The target is an antitoxin VbhA domain-containing protein from Planctomycetia.

Target sequence: MATATTASALNRMLDPPSRSLSVEAARVIVALEIDAALQDRIEELADRCNEGMLTPEERAEYDGYVEGAEILSLLKLKARRLLGGRDVA

Starting minibinder sequence: SPVLNRAIDELVELIMRIKEKAAEQGVEPSEEVQRIMRKGLLMLAFPGPGQPPTAEEVRTLIEALRELEQ

In silico complex, binder last:
Amino acid sequence: MATATTASALNRMLDPPSRSLSVEAARVIVALEIDAALQDRIEELADRCNEGMLTPEERAEYDGYVEGAEILSLLKLKARRLLGGRDVA
Amino acid sequence: SPVLNRAIDELVELIMRIKEKAAEQGVEPSEEVQRIMRKGLLMLAFPGPGQPPTAEEVRTLIEALRELEQ
């Protein structure tokens, strides 16, 4: 998982550009998906992580997905606010 | 779903607040808190095909994080 410092920095970096998104760009961002095979892989690694069974290579792969999830979740949050939030309706 | 979207926003904001507080204090959150935050982020970013998270699932994670941070 991304460190607390990394998550805070990402939030600061993404906030100004998110306010400049067009409605169309925001809709694309909210709708972003990964393919089913990648989804299955991430779920497998998450299960192995919870069981303490990740190899070092799997840990590195998993950490990358968690970091990606943090970025995407933040970006989707900011995009959703632009589309239907109280200040951007 | 407005109810689900509100719960999602609350969870993301809570996770960000926990991470910001930890960074300011120079102390990592507990392993259990980190596990719940990872579960939340993955659930929100990469839900199963055709199965978005439910508001109940999201609220369960919010409650767990709040309890551990209190």

All structures and mutation effects described here are computed predictions, not measurements.

## Design 1

Problem: Can N5→Y/L42→W/F46→E in the starting binder be regarded as beneficial for engaging the target?

Solution: No, it is predicted to be highly detrimental. Originally, binder N5 meets target R80, while binder L42 and F46 cover a largely hydrophobic patch including target I42, V66, A69 and L72. The variant has no reliable pose. Extra bulk or a buried charge may disrupt that patch.

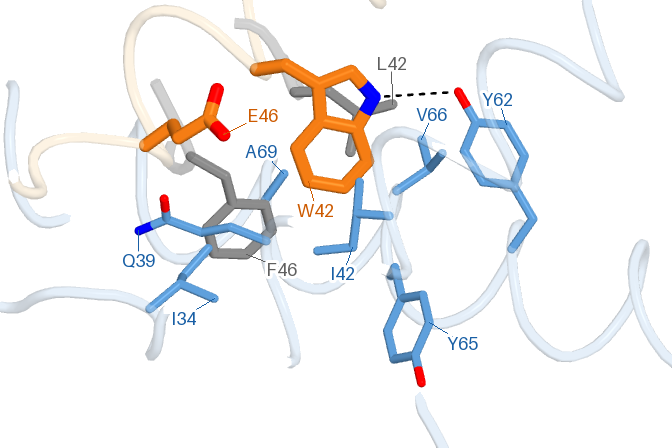
Binder L42→W/F46→E near target I34, I42, Y62 and V66, with old side chains gray, new ones orange and target residues blue. The close-ups each come from a single predicted structure, whose polar contacts are dashed; the text goes by what most predictions agree on, which may be fewer bonds.

## Design 2

Problem: How is binding affected by E28→S/R38→E/A45→L?

Solution: Very negatively, the prediction says, with no credible complex. Binder E28 only grazes the target, but R38 touches target M1 and V66, and A45 sits against target A69 and L72. Charge reversal at 38 or crowding at 45 could be responsible.

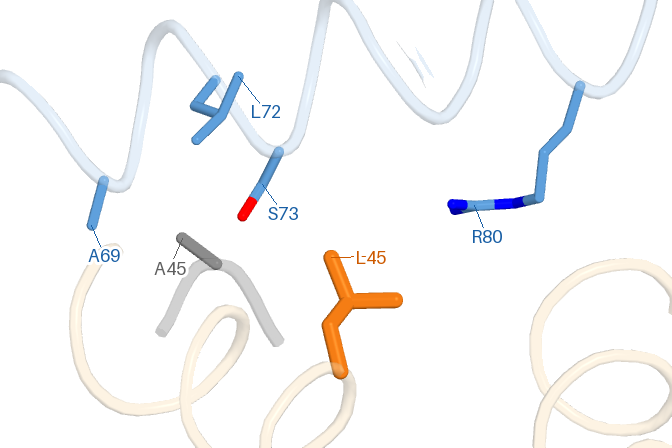
Binder A45→L, overlaid on the earlier pose, near target A69, L72 and S73.

## Design 3

Problem: Would E20→N/E28→H/L42→Y be considered affinity-maturing?

Solution: No, it sharply erodes predicted affinity, and the pose becomes uncertain. Both binder glutamates are peripheral, so suspicion falls on position 42, where tyrosine may not fit leucine's place among target I42, Y62 and V66.

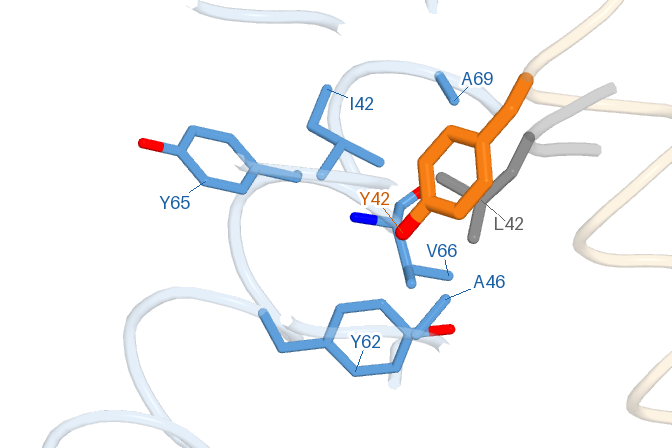
Binder L42→Y near target I42, Y62 and V66.

## Design 4

Problem: Does M16→W/R38→F raise, lower or preserve binding?

Solution: It greatly lowers predicted binding. Binder M16 lies against target A7 and E70, and binder R38 against target M1 and V66. Rigid rings may fit worse than these flexible chains, though no dependable pose emerges to show it.

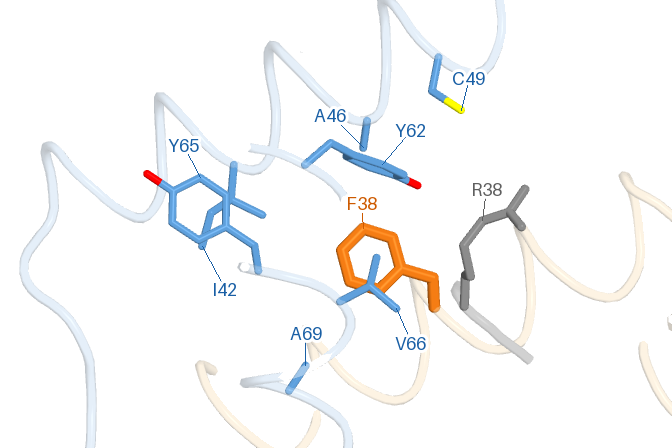
Binder R38→F near target Y62, Y65 and V66.

## Design 5

Problem: What happens to affinity when K19→E/P49→K is introduced?

Solution: Predicted affinity falls, and the binder's placement is unclear. Binder K19 forms a salt bridge with target E70, which glutamate would probably repel. Binder P49 only brushes target A36 and Q39.

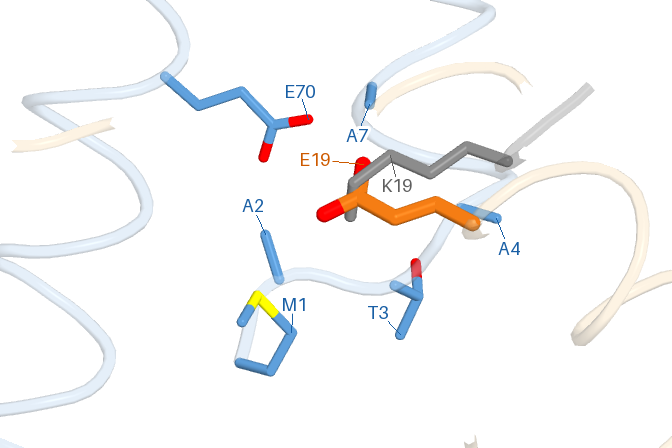
Binder K19→E near target A4, A7 and E70.

## Design 6

Problem: Can L44→V/G48→V/P49→A be regarded as beneficial?

Solution: Yes, the predicted benefit is large, and this becomes the best design so far. Binder position 44 still just skims target S73, while loop positions 48 and 49 lose their faint contacts. On the binder's first helix, V12 gains target S73 and E13 gains target L77. The binder may settle differently, but the mutated residues' own contacts do not explain the gain.

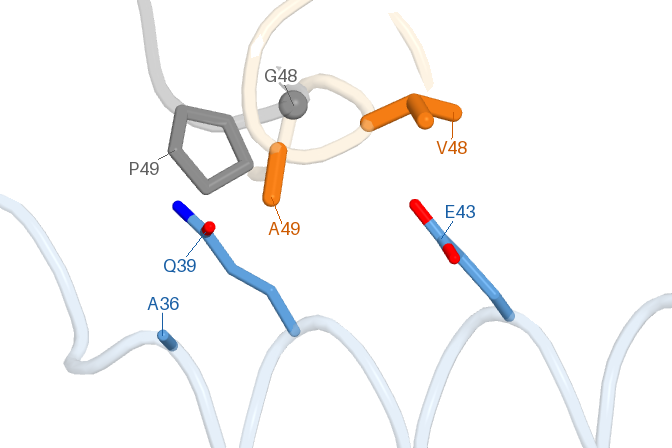
Binder G48→V/P49→A near target A36, Q39 and E43.

## Design 7

Problem: How does K19→E/A23→V affect binding, relative to the best design so far?

Solution: Very negatively, as modelled. Binder E19 still touches target A4 and A7, but the salt bridge to target E70 gives way to neighboring like charges, a plausible cause. Binder position 23 loses its light contact with target A4 and T5, and binder E13 and M16 also lose contacts.

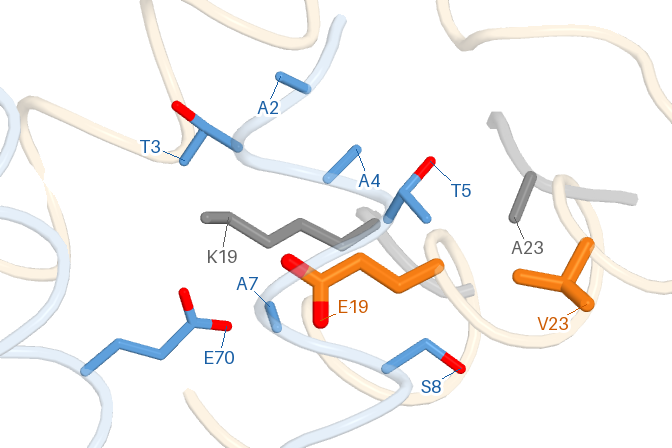
Binder K19→E/A23→V near target A4, T5, A7 and E70.

## Design 8

Problem: Would A45→G/F46→L be considered affinity-maturing?

Solution: Yes, predicted affinity improves greatly, and both mutations join the three already kept. Where alanine rested on target A69, binder G45 hydrogen-bonds through its backbone to target S73 and K76. Binder L46 keeps target I34 and A69 but gives up target I42 and L72. Binder P47 and A49 gain backbone hydrogen bonds with the backbone of target I34. Together, the smaller residues probably let the helix end and loop draw closer.

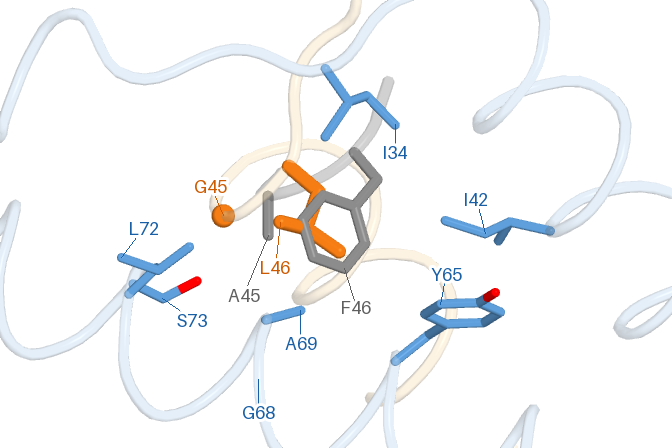
Binder A45→G/F46→L near target I34, A69, L72 and S73.

## Design 9

Problem: Does I8→A/L46→F/E63→D raise, lower or preserve binding, relative to the new best?

Solution: It lowers predicted binding. The restored binder F46 adds contacts with target G68 and L72, so touching more residues is no guarantee of improvement. Binder position 8 loses a faint contact with target R80, and position 63 stays off the interface. Either could share the blame.

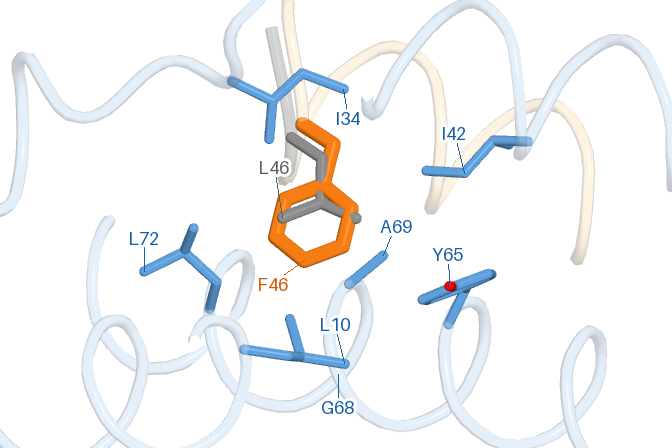
Binder L46→F near target I34, G68, A69 and L72.

## Design 10

Problem: What happens to affinity with R38→N/L41→I?

Solution: Affinity is expected to fall. On the binder's second helix, the shorter N38 keeps target V66 but no longer reaches target Y62. Binder I41 adds target A69 alongside E70, while binder M16 trades target E70 for N11. Lost reach or isoleucine's branching near the backbone may worsen the fit.

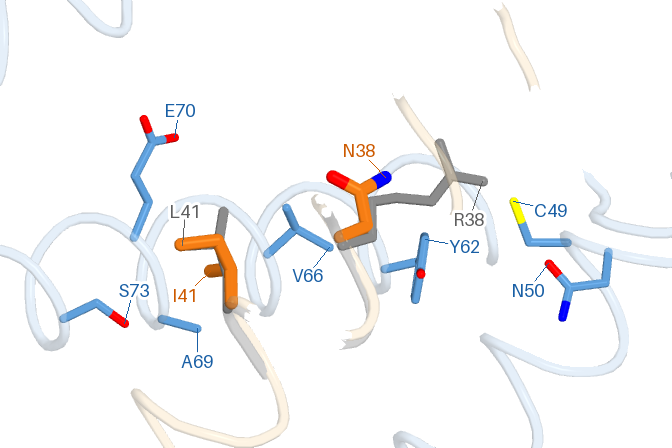
Binder R38→N/L41→I near target Y62, V66, A69 and E70.

## Design 11

Problem: Can D9→V/P47→F/G50→N be regarded as beneficial?

Solution: No, it is predicted to do severe harm, leaving no trustworthy pose. Valine cannot reproduce binder D9's salt bridge with target R80. Replacing binder P47 and G50, both beside target E33, may also reshape the loop that pairs with target I34.

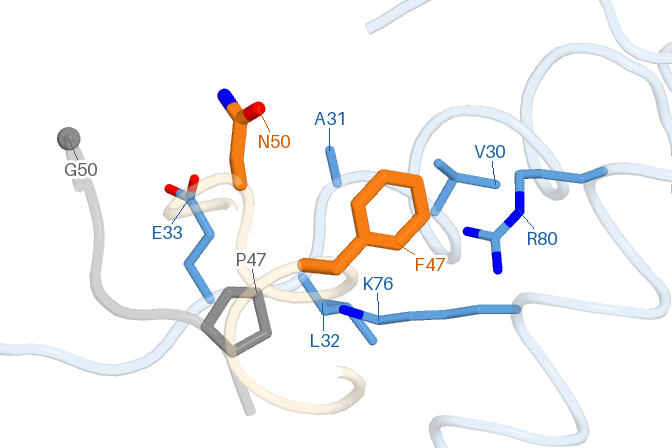
Binder P47→F/G50→N, overlaid on the earlier pose, near target L32 and E33.

## Design 12

Problem: How is binding affected by K19→E/R35→V?

Solution: Very negatively in the prediction, with no well-defined complex. The mutations remove binder K19's charge pairing with target E70 and binder R35's hydrogen bond to target N50. Glutamate at 19 has now accompanied a loss with three different partners, suggesting that it is itself harmful.

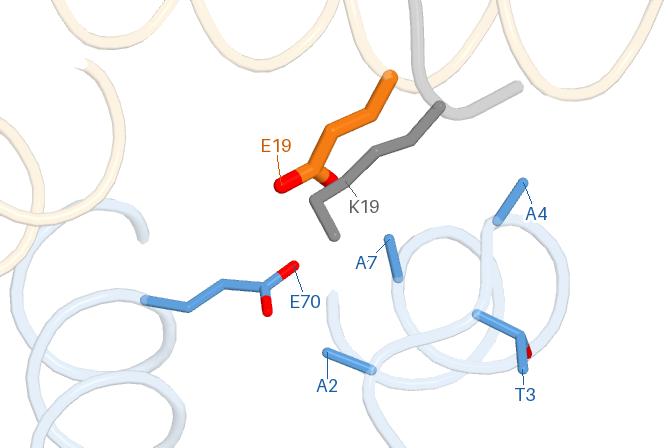
Binder K19→E, overlaid on the earlier pose, near target A4, A7 and E70.

## Design 13

Problem: Would G45→L/V48→T be considered affinity-maturing?

Solution: No, predicted affinity erodes badly. Binder L45 touches target I34, A69 and L72, but glycine's hydrogen bonds to target S73 and K76 disappear, as does binder P47's bond to target I34. Binder position 48 slips from target Q39 to graze E43. Leucine probably props the loop out of position.

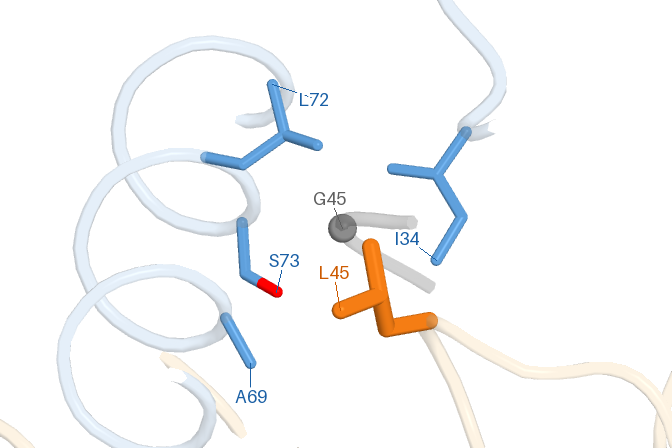
Binder G45→L near target I34, A69, L72 and S73.

## Design 14

Problem: Does S1→K/V12→S raise, lower or preserve binding?

Solution: It roughly preserves predicted binding, and the best design so far stands. Binder K1 gains a contact with target A89, while S12 loses valine's contact with target L77 and only skims S73. Binder K19's salt bridge and binder G45's bond to target S73 also vanish. The contacts do not explain why this costs so little.

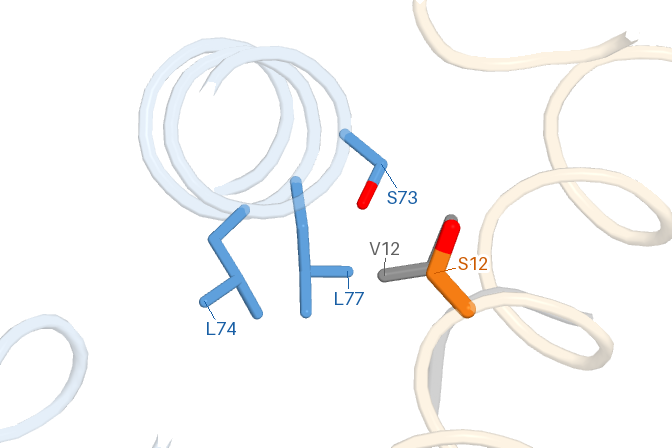
Binder V12→S near target S73, L74 and L77.

## Design 15

Problem: What happens to affinity with L42→F/L46→D?

Solution: Computed affinity falls steeply, and no convincing pose remains. Binder L42 nestles among target I42, Y62, Y65 and V66, and binder L46 against target I34 and A69. As in design 1, a ring at 42 and an acid at 46 may spoil this nonpolar fit.

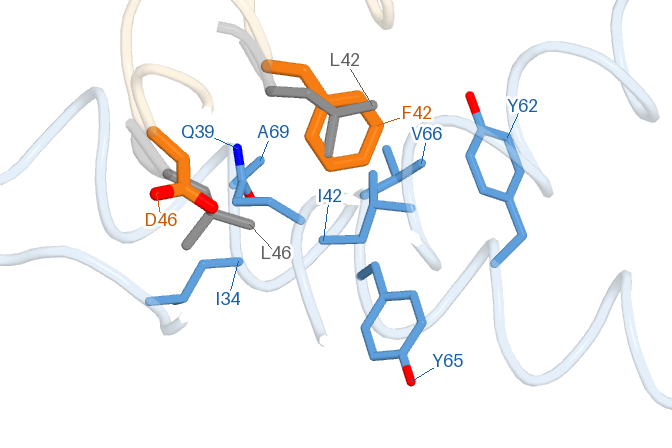
Binder L42→F/L46→D near target I34, I42, Y62 and Y65.

## Design 16

Problem: Can R35→L/L42→Y/G45→M be regarded as beneficial?

Solution: No, it is predicted to be strongly detrimental, with the pose unresolved. Binder L35 cannot supply arginine's hydrogen bond to target N50, Y42 adds bulk beside target Y62, and M45 may crowd the approach to target S73 and K76. Their effects cannot be separated.

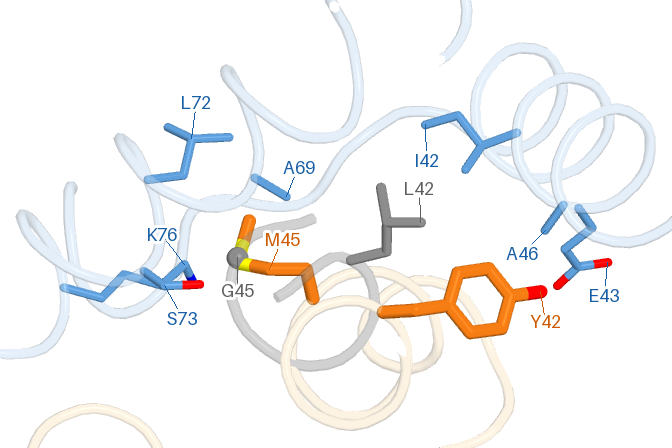
Binder L42→Y/G45→M near target I42, L72, S73 and K76.

## Design 17

Problem: How is binding affected by R35→Q/L41→I?

Solution: Negatively, according to the prediction. Binder Q35 loses the hydrogen bond to target N50 and scarcely reaches it. Binder I41 again adds target A69 as binder M16 loses target E70, and binder G45's bond to target S73 also goes. The echo of design 10 suggests that isoleucine shifts the packing.

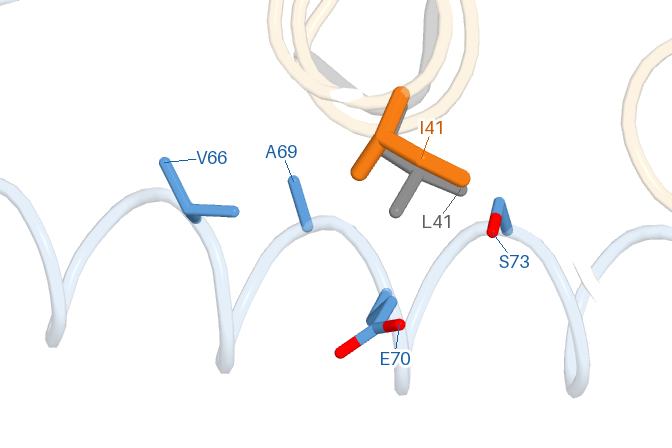
Binder L41→I near target V66, A69, E70 and S73.

## What the target wants

The best overall is design 8, carrying L44→V/A45→G/F46→L/G48→V/P49→A. Its modelled interface is confident, and its predicted binding is far better than the starting binder's.

Final sequence: SPVLNRAIDELVELIMRIKEKAAEQGVEPSEEVQRIMRKGLLMVGLPVAGQPPTAEEVRTLIEALRELEQ

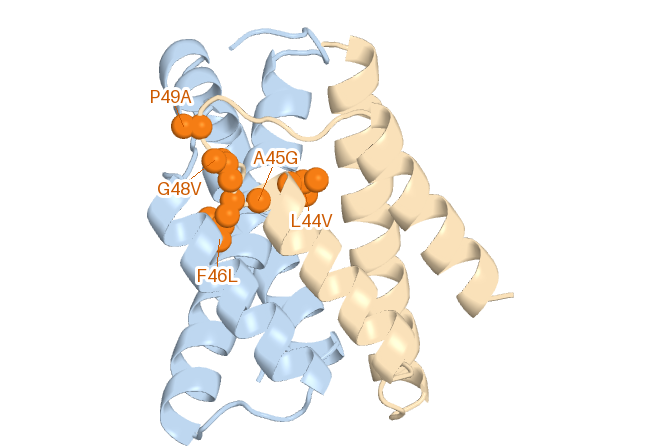
The final complex, with the target pale blue, the binder pale orange and side chains that differ from the start as orange spheres.

Every design changes several residues, so preferences at single positions are inferences. The predictions favor a close fit where the binder's second helix ends: glycine at 45, whose backbone bonds to target S73 and K76, and leucines at 42 and 46 against the hydrophobic patch. They favor the loop of P47, V48 and A49, whose backbone pairs with target I34. Along the second helix, they favor long arginines at 35 and 38, reaching target N50 and Y62, and leucine over isoleucine at 41.

On the first helix, the favored design complements the target's charges: binder D9 and E13 face target R80 and R81, and binder K19 faces target E70. Flexible binder M16 lies against target E70 and L74. Binder position 12 appears more tolerant, at least alongside S1→K.

The predictions disfavor acids at binder positions 19 and 46, aromatic rings at 42, and bulky side chains at 45, even when added bulk touches more of the target.